User: The site on this bacterial thioredoxin mixes nonpolar patches with exposed backbone and charged side chains. How can a 91-residue minibinder cover such a surface without burying polar groups that have no partner?

The target is: MTAPTAASSATKATIPCAQCRTLNRVDLSRIADGPRCAKCQAPLALDHPVPVGDADFDRVMADSPVPVLVDFYADWCGPCRAMAPQLDAYAKRSAGSVLVAKVDTDRAPNVSQRFGIRSIPTLAVFVGGREAGREVGAVPIQRLEALVAAARKG

The starting binder is: PEKFVKTEEELKIEMEKMRKQSKLAAEDVYEEIKKQGFSNEEIKKEFIEYMEWIGERMREHIPEKLKEEFDEYYKRNKEEALKVLEKLLRQ

Backbone model:
């Protein structure tokens, strides 16, 4: 026995619990098993956008084995609210192959400022912890699919 | 779908927020697309398509009695945002 295997970390993401904010390691190849927060037992639903904030953004982006599509939004933003159903549908159909996150710019000012988020919504794709591209404004889901596809190649 | 506004006063507030965001979006589109080397015509086309698409999505959340007022305000919003973009493209 000489070399450790790295197999399980290749499909695991770091997911903050929406209820208690505890960071959980979730195997993206087994999300159909209904993963739950280790601390509070709330479901870790990856078929919806995952709320991410200043405290956990870097861990989520750096630890993701798949592209992360981040929706920078605010509750007062009409276009953000109008786009939400399409983003929900995308998260559902891409569960396991893309991690969809949402960042409330009113509650996460440090992340928002760091990435120069001036107008909302802004959709950005992160790969390996780095921003790989962005779309400014509310766009049809087809544009978000193209953004993710470009980021995978790049 | 859930309506975002119920009164004319709420609509005015919503549309003013949207007006400001659309002008910022025009600036952000210019900066982002400039880095990618797209033509001025492509940049304008993309921004116009964006404004049309989001206007239609917003309209679904506007009460019928306020839709004509929404349409008038949004038309001016699009024109203002496009003027911002056109100024930047002429630099």
């Amino acid at each position: 026995m000489t070399a450790p295997t790295a197999a399980s970390s290749a499909t695991k993401a770091t997911i903050p619990c929406a209820q208690c904010r505890t960071l959980n390691r979730v195997d993206l190849s087994r999300i159909a098993d209904g993963p739950r927060c280790a601390k509070c037992q709330a479901p870790l639903a990856l078929d919806h956008p995952v709320p991410v904030g200043d405290a956990d953004f870097d861990r989520v982006m750096a630890d993701s084995p798949v592209p992360v599509l981040v929706d920078f939004y605010a509750d007062w933003c009409g276009p953000c609210r109008a786009m939400a159903p399409q983003l929900d549908a995308y998260a559902k159909r891409s569960a396991g192959s893309v991690l969809v996150a949402k960042v409330d710019t009113d509650r996460a000012p440090n992340v928002s400022q760091r990435f120069g988020i001036r107008s909302i919504p802004t959709l950005a794709v992160f790969v390996g912890g780095r921003e790989a591209g962005r779309e400014v404004g509310a766009v049809p889901i087809q544009r978000l699919e193209a953004l993710v596809a470009a980021a995978r190649k790049g | 779908p859930e309506k975002f506004v119920k009164t004319e006063e709420e609509l005015k507030i919503e549309m003013e927020k949207m007006r400001k965001q659309s002008k910022l979006a025009a600036e952000d589109v210019y900066e982002e697309i400039k880095k990618q080397g797209f033509s001025n015509e492509e940049i304008k086309k993309e921004f116009i398509e964006y404004m049309e698409w989001i206007g239609e999505r917003m309209r679904e959340h506007i009460p019928e009695k306020l839709k004509e007022e929404f349409d008038e305000y949004y038309k001016r919003n699009k024109e203002e945002a496009l003027k911002v973009l056109e100024k930047l493209l002429r630099q």

Model: It approaches with two helices and a loop near its N terminus. All structures and outcomes here are computed from models of the complex, not measured. Each step changes the binder and is compared with the parent sequence, the best design up to that point.

User: What do Gln21Leu in the first helix and Tyr50Ile in the second do together?

Model: The pair is predicted to be very harmful and is dropped. In the parent sequence, Gln21 lies against the target's Trp76 and hydrogen-bonds to its Ile120 backbone, while Tyr50 covers target Gly137 and Ala138. The variant cannot be placed reliably on the target. Leucine's side chain cannot form that hydrogen bond and isoleucine lacks a broad ring, so either change could be responsible.

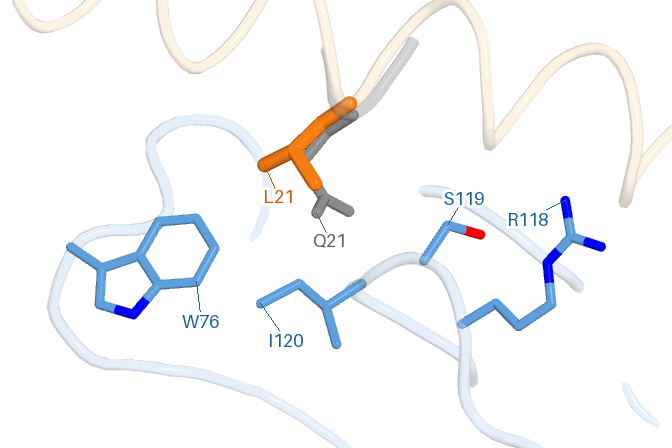
Gln21Leu, with the old side chain in gray, the new one in orange and target Trp76, Arg118, Ser119 and Ile120 in blue. These views use one predicted model apiece and draw its polar contacts as dashes; the text goes by what most predictions agree on, which may be fewer bonds.

User: What about Trp53Val, in the second helix?

Model: This variant is expected to be a much weaker binder, so tryptophan stays. Its rings span the target's Gln86, Ala138, Val139 and Pro140, whereas valine yields no dependable model of the complex. A small branched side chain probably cannot cover so wide a patch.

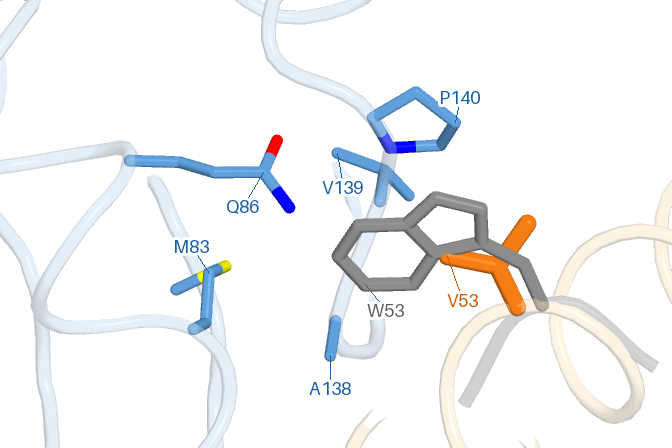
Trp53Val, laid onto the earlier design's pose, beside target Gln86, Ala138, Val139 and Pro140.

User: How does Ile33Arg, in the first helix, fare?

Model: It is predicted to be very helpful and enters the parent sequence. Isoleucine has no consistent target contact, but arginine forms a salt bridge with the target's Glu135. Like charges also come close: binder Arg33 to target Arg143, and binder Glu46 to target Glu135. Since Glu46 already pairs with Arg143, the charges plausibly form a network in which attraction outweighs repulsion.

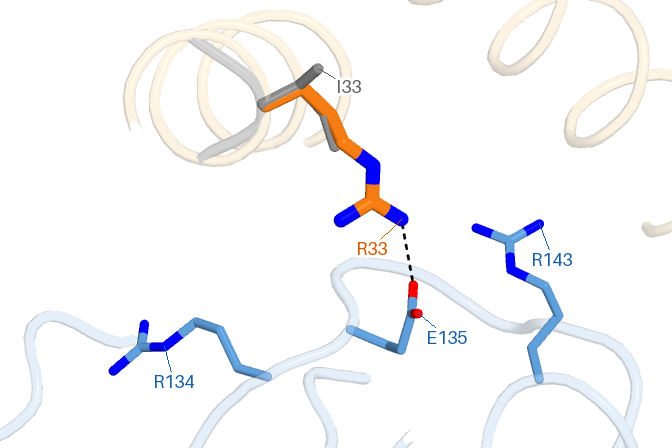
Ile33Arg with target Arg134, Glu135 and Arg143.

User: And Glu32Leu, next door?

Model: The variant is superior by the score and becomes the parent sequence. Both side chains rest against the target's Arg134, and glutamate makes no salt bridge there despite its charge. Leucine may better suit the hydrocarbon stretch of that arginine.

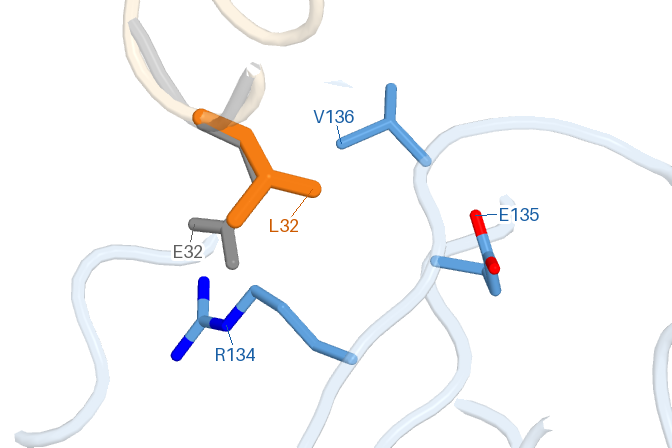
Glu32Leu with target Arg134, Glu135 and Val136.

User: What happens with Leu24Ala, in the first helix?

Model: It is predicted to be very harmful and is not kept. Alanine still touches the target's Ser119, as leucine does, but elsewhere binder Glu2 loses its salt bridge to target Arg81. A methyl group presumably covers less surface, though the contacts do not fully explain so large an effect.

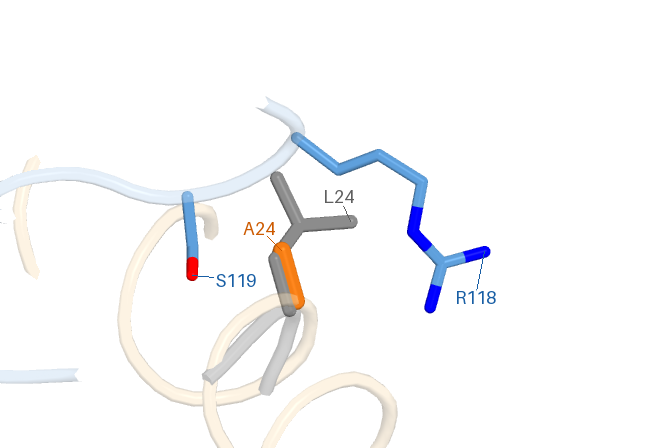
Leu24Ala with target Arg118 and Ser119.

User: Suppose the step combines Gln21Ser and Leu24Ile?

Model: The result is far inferior by the score, and neither change is kept. Ser21 only grazes the target's Ser119, giving up glutamine's contact with target Trp76 and its bond to the Ile120 backbone. Ile24 touches target Arg118 as well as Ser119. Binder Glu14 and Met18 also lose hold of target Gly78 and Pro79, respectively. Serine looks too short to replace glutamine, but this step cannot separate the two changes.

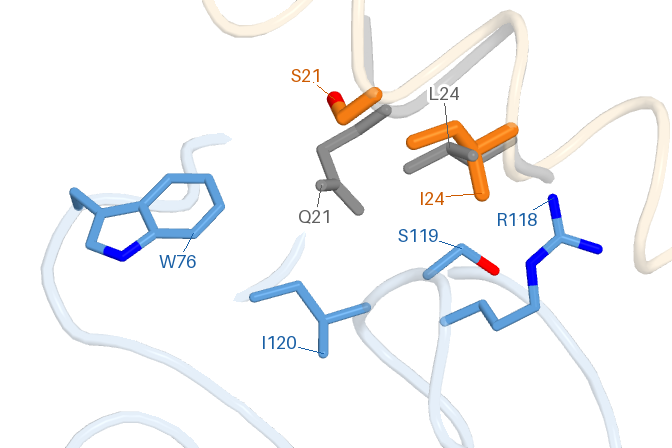
Gln21Ser and Leu24Ile with target Trp76, Arg118, Ser119 and Ile120.

User: How does Leu32Ile compare?

Model: It is expected to give a weaker binder, so Leu32 remains. Both isomers lie against the target's Arg134, and the contacts do not explain the difference. Isoleucine branches closer to the backbone, which may suit this helix less well.

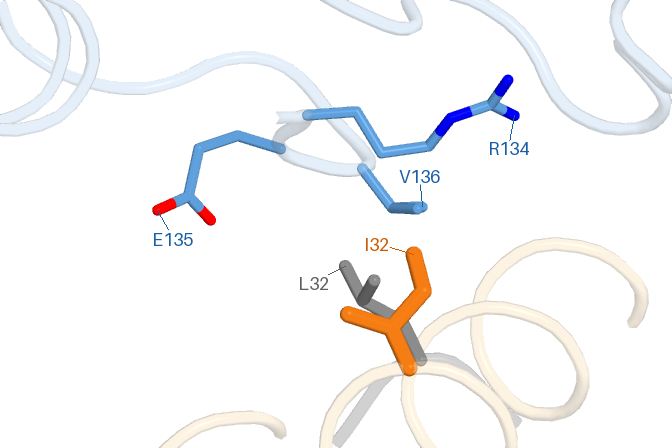
Leu32Ile with target Arg134, Glu135 and Val136.

User: What does Ala25Phe do in the first helix?

Model: It is predicted to be harmless, with no clear gain, and is not adopted. Alanine just brushes the target's Ser119 and Val136, whereas phenylalanine settles against Val136 and Gly137. Binder Phe4 and Gln21 gain hydrogen bonds, but binder Val29 leaves target Val136 and binder Glu2 loses its salt bridge. The gains and losses may cancel.

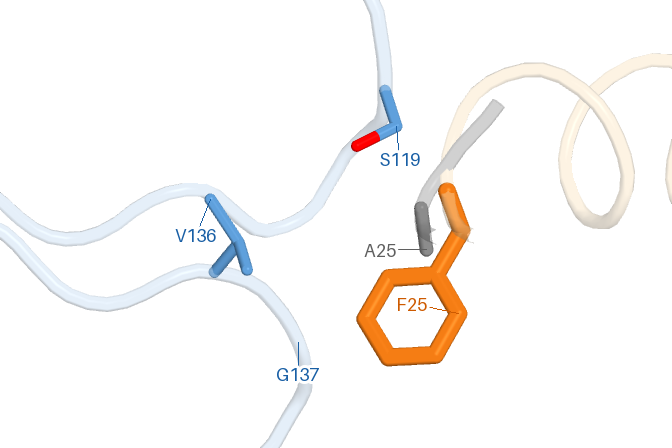
Ala25Phe with target Ser119, Val136 and Gly137.

User: And Phe4Ile, in the loop?

Model: That is inferior by the score, so Phe4 stays. The ring contacts the target's Gly78, Arg81 and Ala82, while isoleucine packs against Gly78 alone and adds a backbone hydrogen bond to Arg81. That arginine also switches its salt bridge from binder Glu2 to Glu14. The new polar contacts apparently do not repay the lost packing.

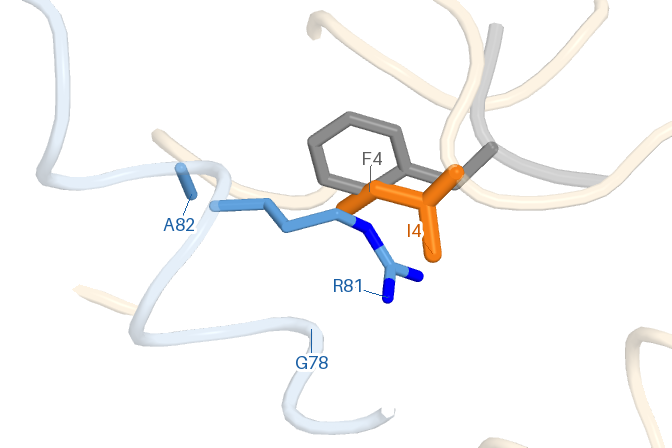
Phe4Ile with target Gly78, Arg81 and Ala82.

User: What is the effect of Leu24Phe?

Model: It is predicted to be harmful and is set aside. Phenylalanine keeps leucine's contact with the target's Ser119 and adds Arg118, while target Arg81 again trades binder Glu2 for Glu14. With alanine also losing here, the position seems to favor leucine's size and shape over simply touching more residues.

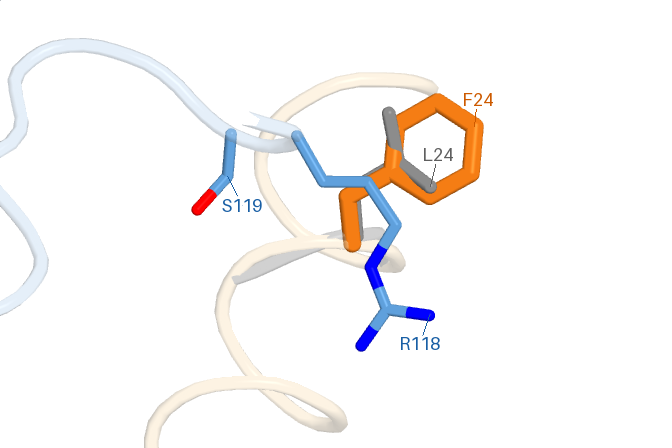
Leu24Phe with target Arg118 and Ser119.

User: What about Asp28Asn, in the first helix?

Model: The variant is expected to be a much weaker binder, and Asp28 is retained. Aspartate forms a salt bridge with the target's Arg118, hydrogen-bonds to both the backbone and side chain of its Ser119, and touches its Val136. Asparagine still hydrogen-bonds to Arg118 and Ser119, but the salt bridge and backbone bond disappear, and binder Leu24 comes away from Ser119. As the two side chains are similar in size, the charge and second acceptor oxygen probably make the difference.

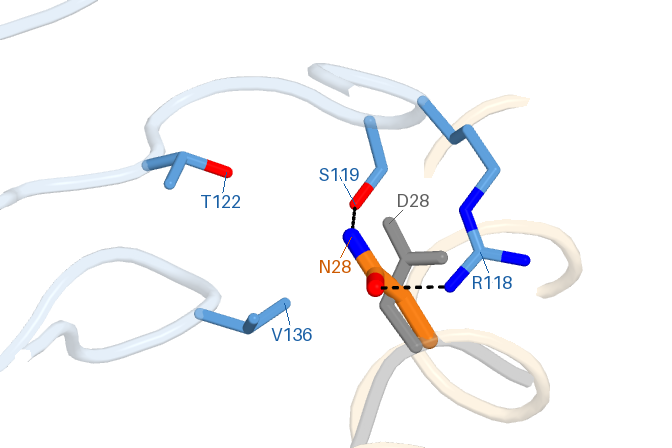
Asp28Asn with target Arg118, Ser119, Thr122 and Val136.

User: How do Phe4Trp and Ala25Phe behave together?

Model: They are about level by the score, and the parent sequence stands. Trp4 covers the same target residues as phenylalanine, Gly78, Arg81 and Ala82, while Phe25 again reaches target Val136 and Gly137. Among other shifts, binder Gln21 gains a bond to the target's Arg118 backbone, and binder Met18 leaves target Pro79. Since Ala25Phe alone is neutral, position 4 appears to accept either aromatic side chain.

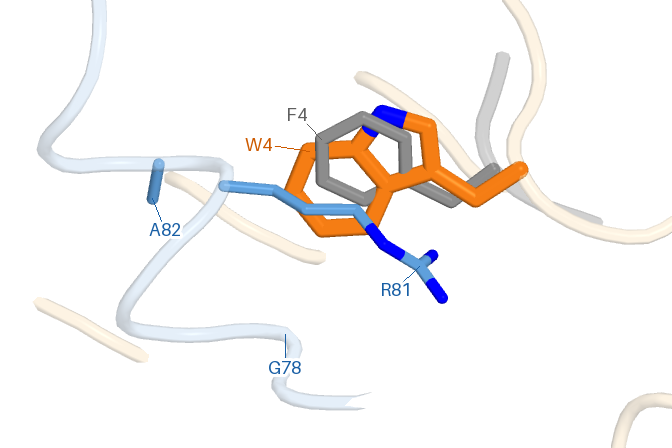
Phe4Trp with target Gly78, Arg81 and Ala82.

User: And Lys17Arg with Glu27Lys, both in the first helix?

Model: The pair is predicted to be harmless, but offers no advantage and is not carried forward. Arg17 lies against the target's Trp76 just as lysine does. Lys27 loses glutamate's salt bridge to target Arg118 and hardly reaches that residue. This bridge seems dispensable, perhaps because binder Asp28 still pairs with the same arginine.

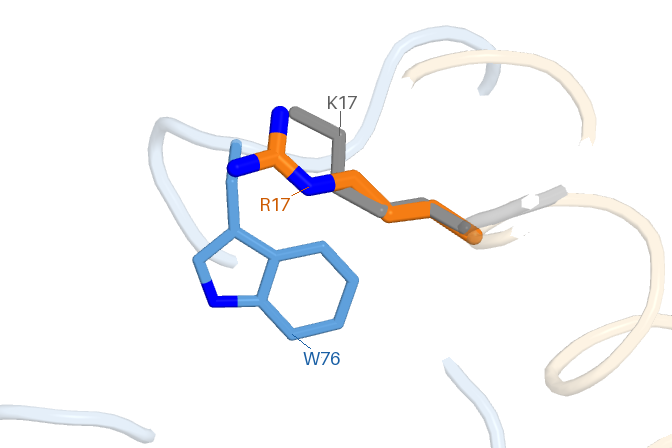
Lys17Arg with target Trp76.

User: What does His61Leu do in the second helix?

Model: It is expected to make a weaker binder, so histidine stays. Leucine keeps the contact with the target's Ala82 and adds Arg81. However, binder Phe4 loses Ala82, and binder Glu14 loses its bond to the target's Gly78 backbone. Leucine may gain its contact by unsettling these neighbors.

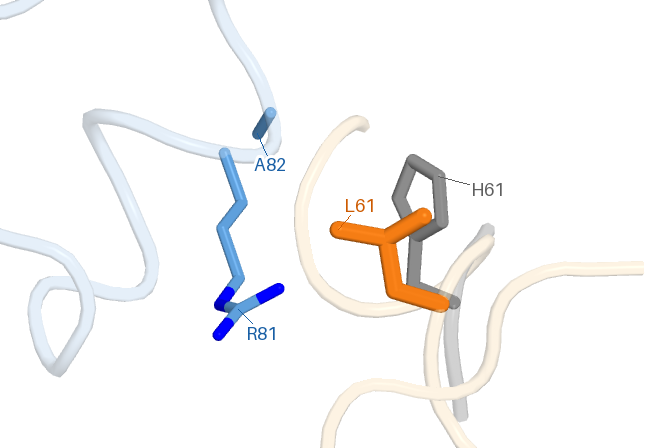
His61Leu with target Arg81 and Ala82.

User: How about Glu14Leu with Lys17His, in the first helix?

Model: Together they are predicted to be helpful, and both join the parent sequence. Leu14 gives up glutamate's hydrogen bond to the target's Gly78 backbone and only skims Gly78 and Trp76. His17 takes over lysine's contact with that tryptophan. Less charge beside a nonpolar patch might help, but the contacts give no clear explanation, and neither change can be credited alone.

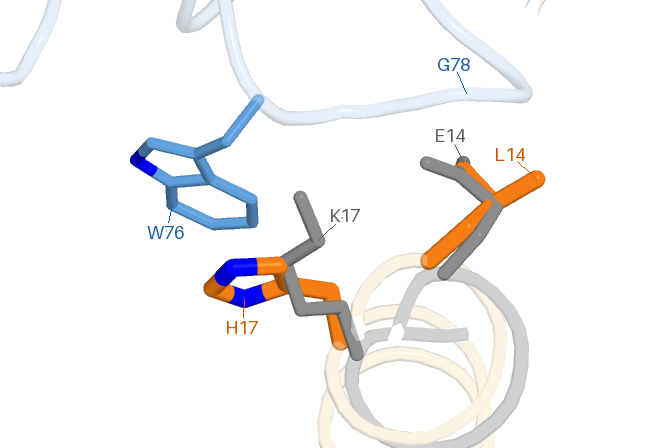
Glu14Leu and Lys17His with target Trp76 and Gly78.

User: What follows from Met58His, in the second helix?

Model: It is far inferior by the score and is discarded. Methionine lies across the target's Gly78 and Pro79, while histidine keeps only Gly78. Binder Trp53 gains contact with target Gln86, evidently without compensating. A flexible nonpolar chain probably fits the proline better than a rigid polar ring does.

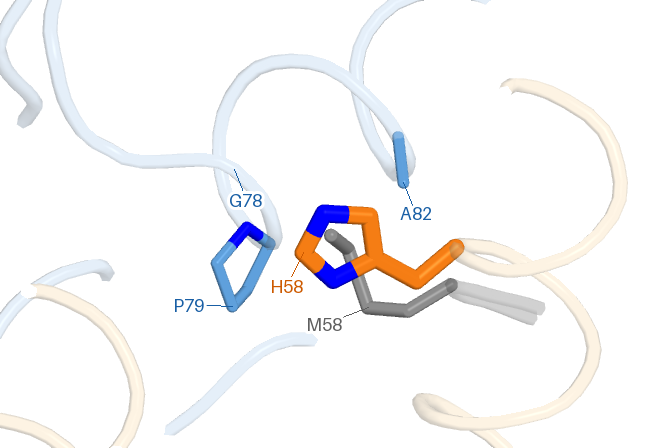
Met58His with target Gly78, Pro79 and Ala82.

User: And Phe4Asn?

Model: This change is predicted to be very harmful, and Phe4 stays. Asparagine holds no lasting target contact where the ring covers Gly78, Arg81 and Ala82. Alongside the isoleucine and tryptophan variants, this suggests that the loop needs a broad hydrophobic face here.

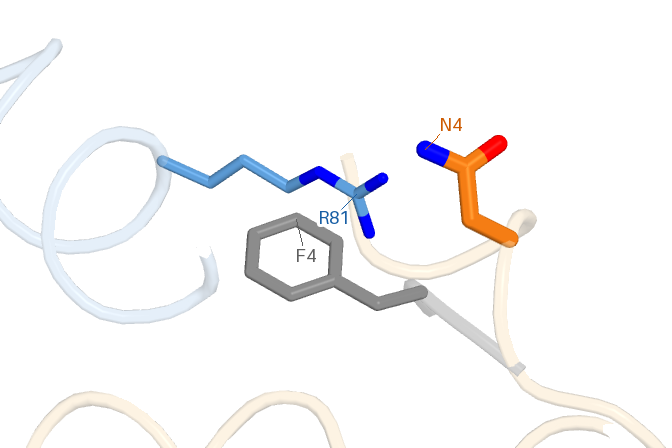
Phe4Asn, with the old binder laid onto the new pose, beside target Arg81.

User: What does Ile54Leu do in the second helix?

Model: It is expected to bind about as well, so the parent sequence is unchanged. Both isomers touch the target's Pro79, and binder Tyr50 gains a hydrogen bond to the target's Ala138 backbone without evident benefit. Either aliphatic shape seems to fit.

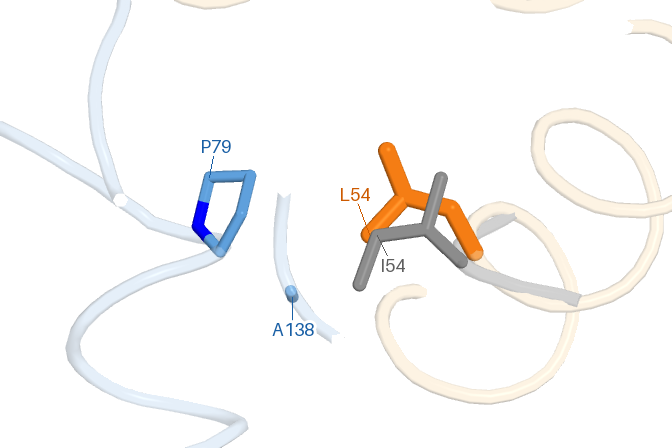
Ile54Leu with target Pro79 and Ala138.

User: Which design comes out best overall?

Model: The one carrying Glu14Leu, Lys17His, Glu32Leu and Ile33Arg. It is expected to be a much stronger binder than the start, and its interface is modelled with confidence.

Its sequence is: PEKFVKTEEELKILMEHMRKQSKLAAEDVYELRKKQGFSNEEIKKEFIEYMEWIGERMREHIPEKLKEEFDEYYKRNKEEALKVLEKLLRQ

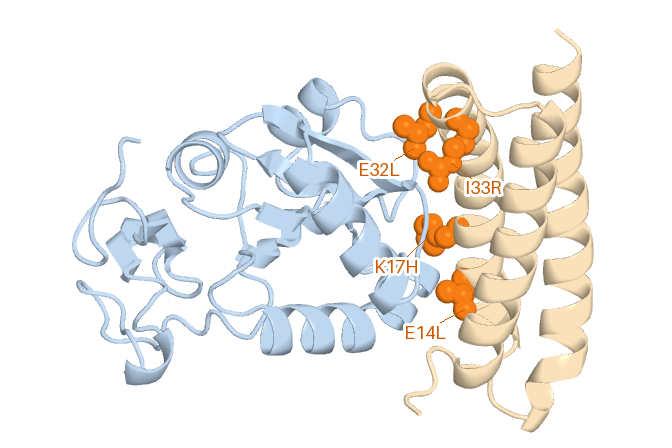
The whole final complex, with the target in pale blue, the binder in pale orange and the side chains that differ from the start as orange spheres.

User: So what does this target want from a binder?

Model: The predictions favor specific polar partners flanked by nonpolar packing. On the binder's first helix, that means a carboxylate at 28 for target Arg118 and Ser119, arginine at 33 for target Glu135, and leucines at 24 and 32. Gln21, which reaches the target's backbone, looks worth keeping, although it is only ever changed alongside another residue. Leu14 and His17 are favored as a pair.

Elsewhere on the binder, they favor an aromatic ring at 4, tryptophan at 53 across target Ala138 to Pro140, methionine at 58 against target Pro79, and histidine over leucine at 61. Positions 25, 27 and 54 tolerate the changes tried. The predictions argue against shrinking the side chains at 4, 24 or 53, putting phenylalanine at 24 or isoleucine at 32, making 4 or 58 polar, and removing the charge at 28.